Student: The target is a winged helix-turn-helix domain-containing protein from Actinomycetes.

Target sequence: MHLTPTEFDLLLCLAGEPGTVLTRERLLAEVWGWPGASGTRTVDSHVKALRAKIGADRVRTVHGVGYALETGAGR

Starting nanobody, numbered sequentially: EVQLVESGGGLVQAGESLRLSCAASGSLASKYVIGWYRQPPGKQREGVAAIDSIDFLIYAESVKGRFAISKANAKNTVYLQMNSLRPEDTAVYYCKVLQGGVSYWGQGTQVTVSS

This is the structural model for those sequences.
Amino acid sequence: MHLTPTEFDLLLCLAGEPGTVLTRERLLAEVWGWPGASGTRTVDSHVKALRAKIGADRVRTVHGVGYALETGAGR
Amino acid sequence: EVQLVESGGGLVQAGESLRLSCAASGSLASKYVIGWYRQPPGKQREGVAAIDSIDFLIYAESVKGRFAISKANAKNTVYLQMNSLRPEDTAVYYCKVLQGGVSYWGQGTQVTVSS
Repeated sequence: MHLTPTEFDLLLCLAGEPGTVLTRERLLAEVWGWPGASGTRTVDSHVKALRAKIGADRVRTVHGVGYALETGAGR
Repeated sequence: EVQLVESGGGLVQAGESLRLSCAASGSLASKYVIGWYRQPPGKQREGVAAIDSIDFLIYAESVKGRFAISKANAKNTVYLQMNSLRPEDTAVYYCKVLQGGVSYWGQGTQVTVSS
């Protein structure tokens, strides 16, 4: 599976703590370098792109909080 | 604390191959991500390839079909086989470990591809 630079960094950020919910704000800070940012759909758009490449079941949305990488136990 | 040692860099001609190695040691968690980033001259560091904690292989689009990442059994060592090298692959290549949300970086190894 082959990723753009931002998709690569997003997936690695999630994979660094598999199963842990990372907030949109943390992802903006760590992947985009935008500390303190909020109120943007940038993370959501990139997660959508990432899901299309790695499988929708690999990334879990936690409504109102953020995203987690599934640990691979289920689909 | 995690220590990373890269090796295998060098000067090669376009079309040739190189194999990079990264040995990880120290306080490694049971689940970590290990892989390679590179920094081309005058550009930002970019991801190249990685293996996550469930052995899922991750590649940048720019290296599709040319690079292969692998991990030695029973060792905390990762390899990057770089085939069909091009001048644009010229960069300092860094090994990275990511665990518990913390990144650890090696010192880097220079790869130079001349035309």

Tutor: The structures, and the binding outcomes drawn from them, are computed rather than measured.

Student: Does L98F, in the binder's CDR3, weaken or strengthen binding?

Tutor: It weakens predicted binding greatly. Leu98 rests against the target's Leu12 and Gly16, whereas the mutant has no reliable bound arrangement. The larger, rigid ring probably does not fit. The starting design remains our template.

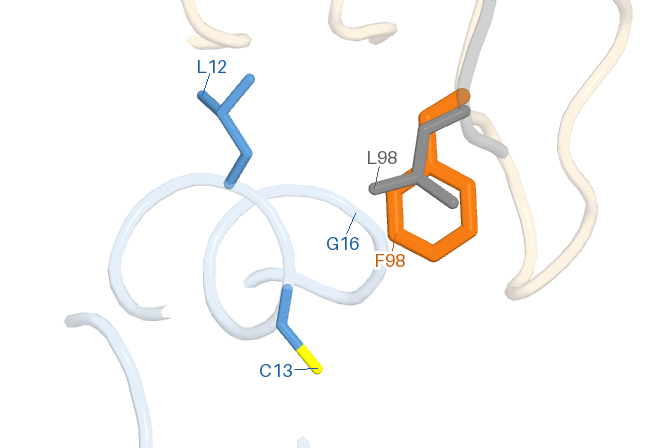
L98F beside target Leu12, Cys13 and Gly16, with the old side chain gray, the new one orange and target residues blue. The close-ups each come from a single predicted structure, whose polar contacts are dashed; the discussion ignores those that don't recur across predictions.

Student: Do A50M and D52N, together in CDR2, leave binding intact?

Tutor: Yes, and they are predicted to improve it. Ala50 reaches only target Leu12, while Met50 spans Phe8, Leu11 and Leu12, a hydrophobic helix face suited to a flexible, nonpolar chain. Asp52's salt bridge to target Arg58 gives way to Asn52 lying against target Ala15 and hydrogen-bonding to its backbone.

The binder also shifts: its Lys31 gains contact with target Glu17 and hydrogen bonds to Thr20 and the Pro18 backbone, while its Ile58 leaves target Leu3, Phe8 and Leu12. Neither substitution can be credited alone, and both enter the template.

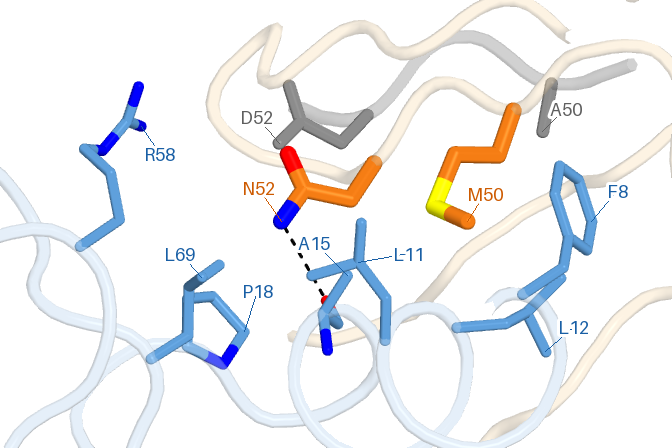
A50M and D52N with target Phe8, Leu11, Leu12, Ala15 and Arg58.

Student: Is binding diminished in the mutant combining G35R in CDR1 with the reversal N52D?

Tutor: Yes, sharply, in the prediction. Gly35 only grazes target Leu12, Asn52 bonds to the target backbone, and the mutant finds no convincing placement. Arginine may crowd a charge against the hydrophobic helix, or aspartate may fail as a hydrogen-bond donor; the effects cannot be separated.

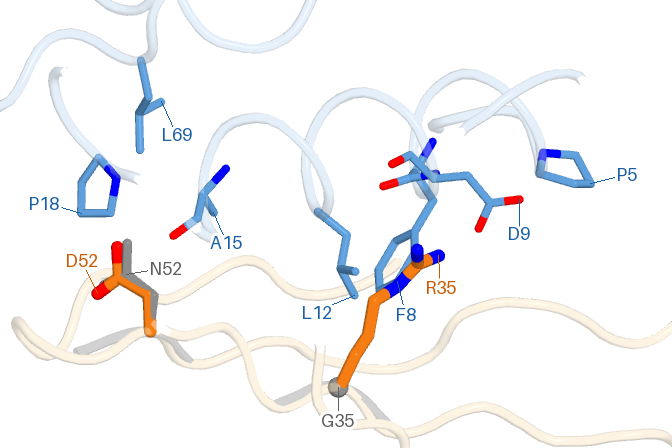
G35R and N52D, overlaid on the template's pose, near target Phe8, Asp9, Leu12 and Ala15.

Student: Does V33M in CDR1 favour or disfavour binding?

Tutor: It strongly disfavours modelled binding. Val33 nestles against target Leu12, Ala15 and Gly16, but methionine yields no dependable complex. Small target residues allow a close approach here, which may leave no room for a longer chain.

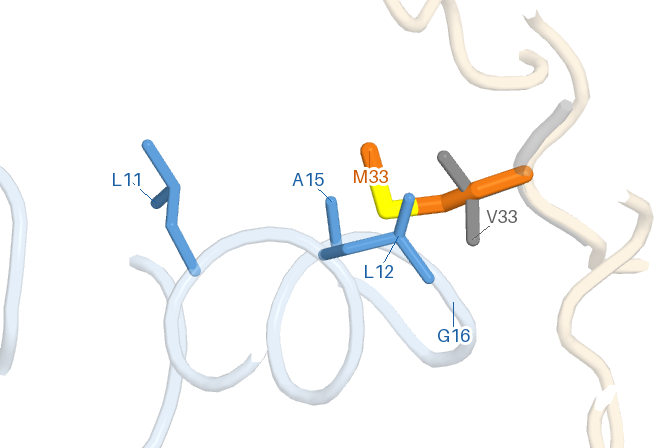
V33M, overlaid on the template's pose, with target Leu11, Leu12, Ala15 and Gly16.

Student: Is the neighbouring Y32S mutant likely to gain or lose affinity?

Tutor: It is expected to lose a great deal. Tyr32 makes a backbone-to-backbone hydrogen bond with target Gly16, which Ser32 scarcely reaches. Binder Lys31 also loses target Glu17 and Thr20, and binder Lys96 loses target Leu12. Serine has the same backbone atoms, so the tyrosine side chain may matter indirectly, perhaps by supporting CDR1.

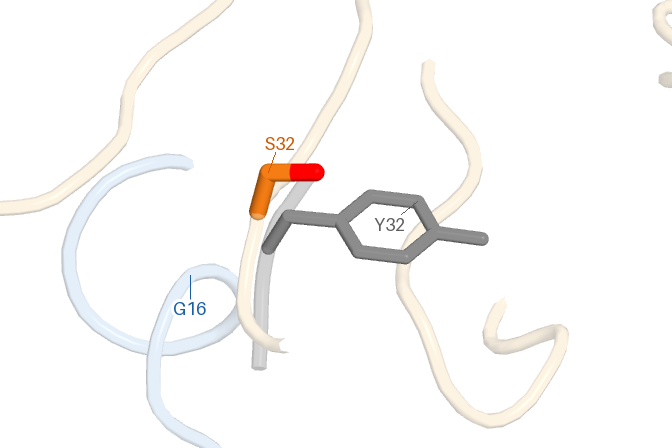
Y32S beside target Gly16.

Student: Does S30P, also in CDR1, weaken or strengthen binding?

Tutor: It strengthens predicted binding and joins the template. Neither serine nor proline keeps a steady contact with the target, so contacts don't explain the gain. Proline restricts the backbone and might hold the loop in a useful shape.

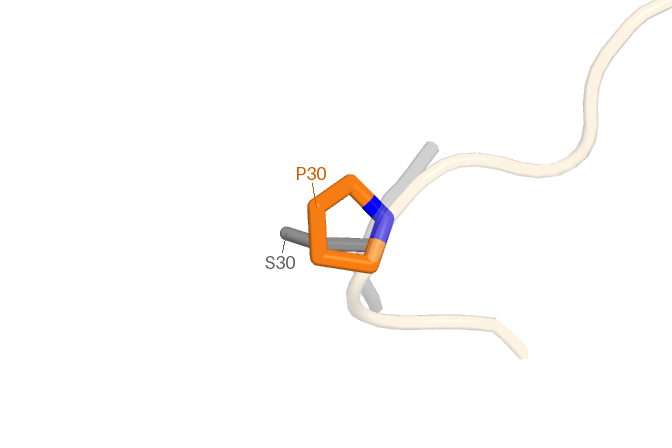
S30P, with no target residue close enough to be drawn.

Student: Does N52Q leave binding intact?

Tutor: No, it severely impairs computed binding. Asn52 bonds to the backbone of target Ala15, whereas the glutamine mutant cannot be placed with confidence. Both carry an amide, so the extra methylene probably pushes that group out of position.

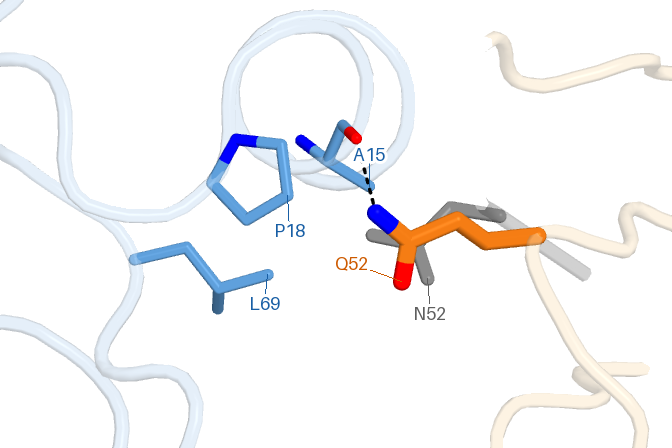
N52Q with target Ala15, Pro18 and Leu69.

Student: Is binding diminished by S53N in CDR2?

Tutor: No, it is predicted to stay about the same. Ser53 brushes target Pro18, and Asn53 brushes both Ala15 and Pro18. Swapping small polar residues at the rim seems to matter little, and the template keeps serine.

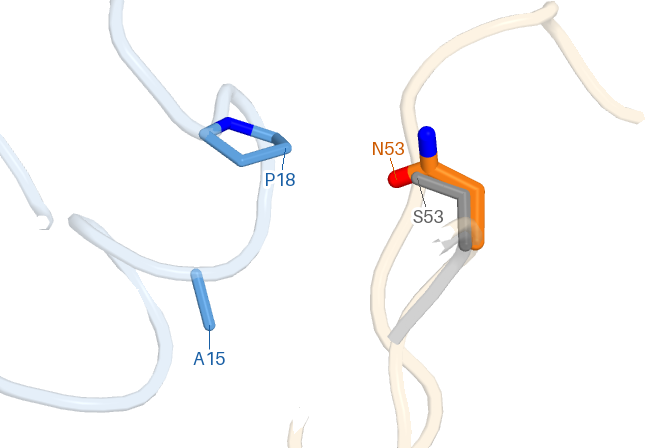
S53N near target Ala15 and Pro18.

Student: Does pairing S53N with G100N in CDR3 favour or disfavour binding?

Tutor: It does neither appreciably, as modelled. Asn53 again skims target Ala15 and Pro18. Gly100 lightly touches target Glu17, and Asn100 adds only a glancing approach to Arg26, while binder Tyr37 loses contact with target Leu12. Neither substitution is kept.

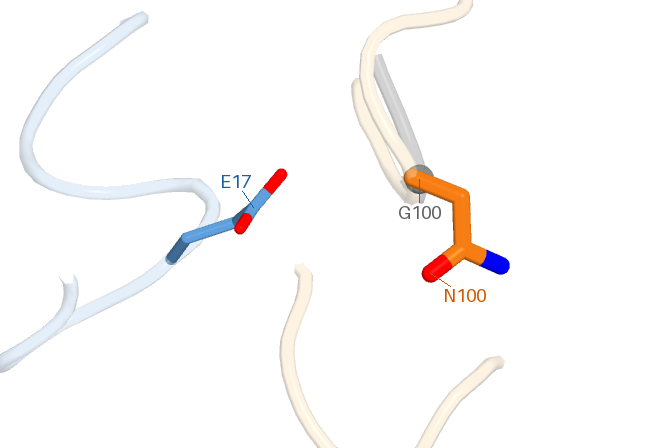
G100N near target Glu17.

Student: Is the CDR2 mutant with I54F and F56W likely to gain or lose affinity?

Tutor: A large loss is predicted. Ile54 sits against target Pro18 and Thr71, and Phe56 lies among target Leu11, Ala15, Arg58 and Leu69. With both enlarged, no trustworthy complex emerges. Either ring could be too bulky for its site.

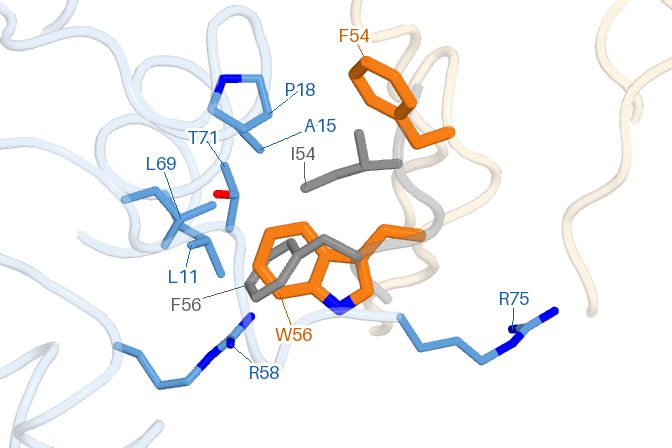
I54F and F56W with target Leu11, Ala15, Pro18, Arg58, Leu69 and Thr71.

Student: Do K31A and F56N together weaken or strengthen binding?

Tutor: They weaken modelled binding greatly, leaving the binder's position uncertain. Alanine cannot reproduce Lys31's reach across target Glu17, Pro18 and Thr20, and polar asparagine lacks Phe56's broad hydrophobic surface. Either loss might be responsible.

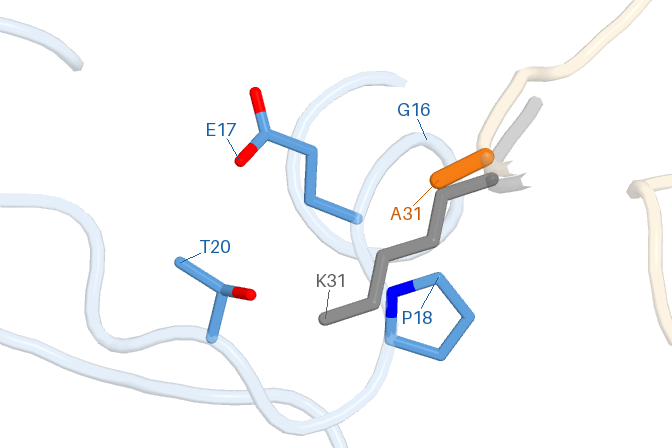
K31A with target Gly16, Glu17, Pro18 and Thr20.

Student: Do Y32A and F56Y leave binding intact?

Tutor: No, predicted binding is badly impaired. The template's Tyr32 bonds to target Gly16 and its Phe56 occupies a largely nonpolar site, but the mutant has no settled placement. Losing Tyr32 may be enough, as Y32S suggests, so we cannot judge the added hydroxyl at position 56.

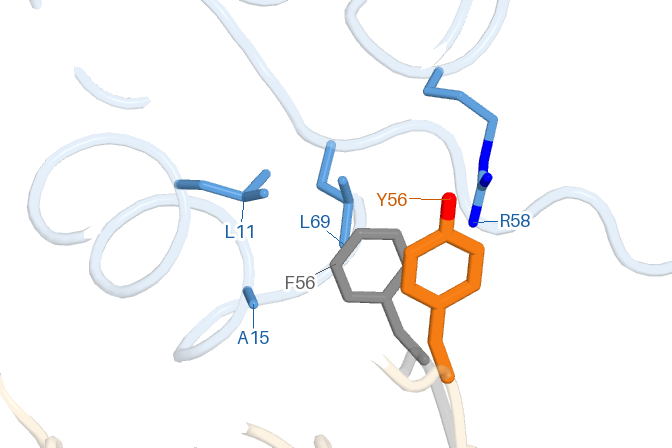
F56Y, overlaid on the template's pose, among target Leu11, Ala15, Arg58 and Leu69.

Student: Is binding diminished in the V33S mutant?

Tutor: Yes, the computed drop is large. Ser33 still touches target Leu12 and Ala15 and even hydrogen-bonds to the Leu12 backbone. However, valine's contact with Gly16 goes, and binder Phe56 loses target Ala15. The new bond apparently cannot replace a snug nonpolar fit.

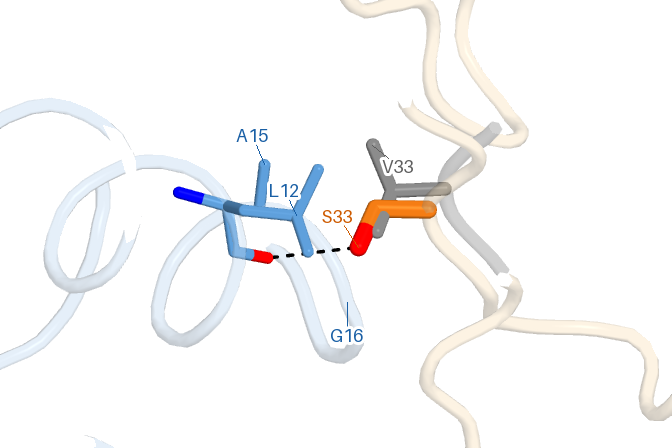
V33S with target Leu12, Ala15 and Gly16.

Student: Does Y32H favour or disfavour binding?

Tutor: It strongly disfavours predicted binding. His32 keeps Tyr32's backbone hydrogen bond to target Gly16, so the contacts offer no explanation. That bond and an aromatic ring seem insufficient to replace tyrosine.

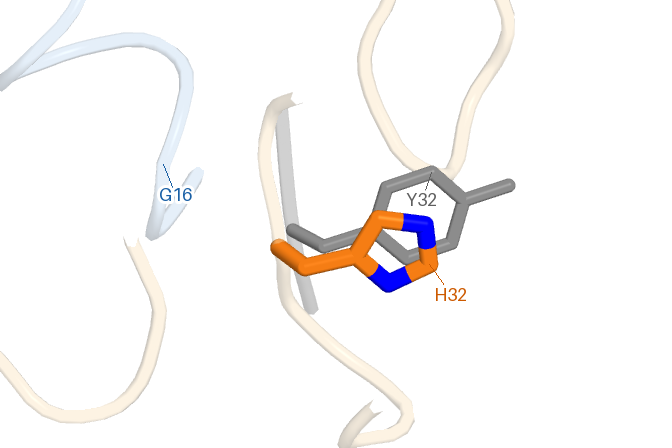
Y32H beside target Gly16.

Student: On the present template, is L98F likely to gain or lose affinity?

Tutor: It is again expected to lose heavily. Leu98 now lies against target Leu12 and Cys13, and phenylalanine still gives no credible bound structure. The same result in both backgrounds suggests that this site prefers leucine's size and shape.

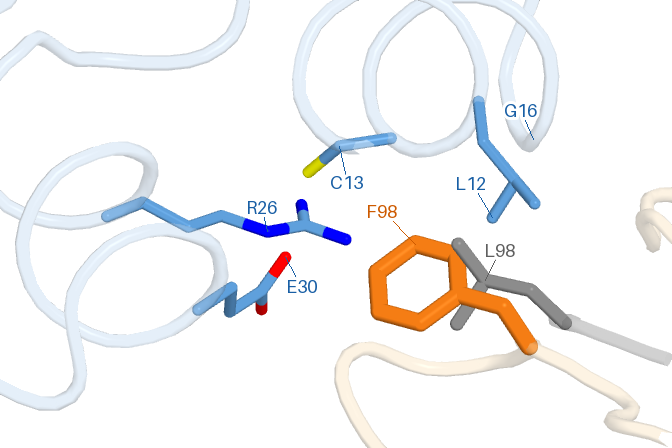
L98F with target Leu12, Cys13, Gly16, Arg26 and Glu30.

Student: Does G35A weaken or strengthen binding?

Tutor: It strengthens predicted binding and is kept. Gly35 hardly meets target Leu12, whereas Ala35 rests against target Phe8. Its methyl group probably fills a small hydrophobic gap.

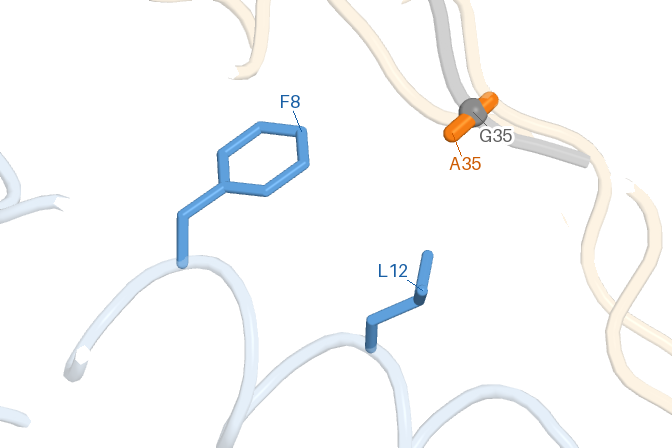
G35A with target Phe8 and Leu12.

Student: Which design is best overall?

Tutor: The one carrying S30P, G35A, A50M and D52N. It is predicted to bind far better than the start, and its interface is modelled with confidence.

Final sequence: EVQLVESGGGLVQAGESLRLSCAASGSLAPKYVIAWYRQPPGKQREGVAMINSIDFLIYAESVKGRFAISKANAKNTVYLQMNSLRPEDTAVYYCKVLQGGVSYWGQGTQVTVSS

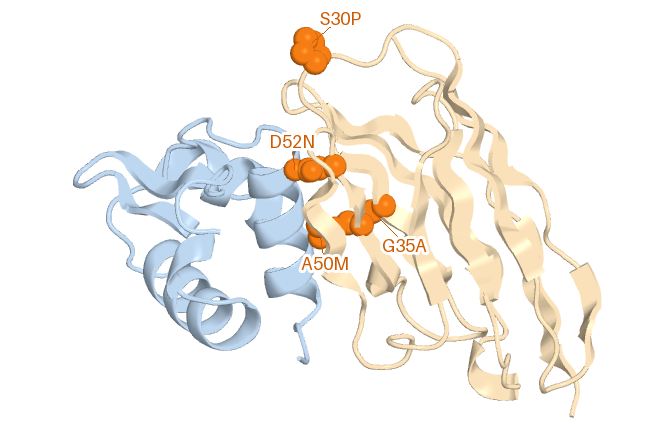
The final complex, with the target pale blue, the binder pale orange and the side chains changed by S30P, G35A, A50M and D52N as orange spheres.

Student: What does this target want from a binder?

Tutor: The predictions favour closely fitted nonpolar side chains over the target helix from Phe8 to Gly16. The binder supplies compact Val33, tiny Ala35, flexible Met50 and branched Leu98, with Ile58 and Lys96 alongside. Its Phe56 reaches from that helix to target Arg58 and Leu69, and its Ile54 covers target Pro18 and Thr71, though these two binder positions are only varied in combinations.

Around that core, they favour well-placed hydrogen bonds: the short amide of Asn52 to the target's Ala15 backbone, and the long chain of Lys31 to the target's Pro18 backbone and Thr20. In the framework, Tyr37 bonds to target Asp9 and Glu61 to the target's Met1 backbone, although neither is varied. CDR1 fares best with Tyr32 and Pro30, possibly because they shape the loop, while the peripheral binder positions 53 and 100 accept asparagine without benefit.

The predictions argue against phenylalanine at 98, methionine or serine at 33, glutamine at 52 and replacing Tyr32. Arginine at 35 and larger rings at 54 and 56 are suspect too, on the weaker evidence of paired substitutions. Added bulk appears useful only where there is a gap to fill.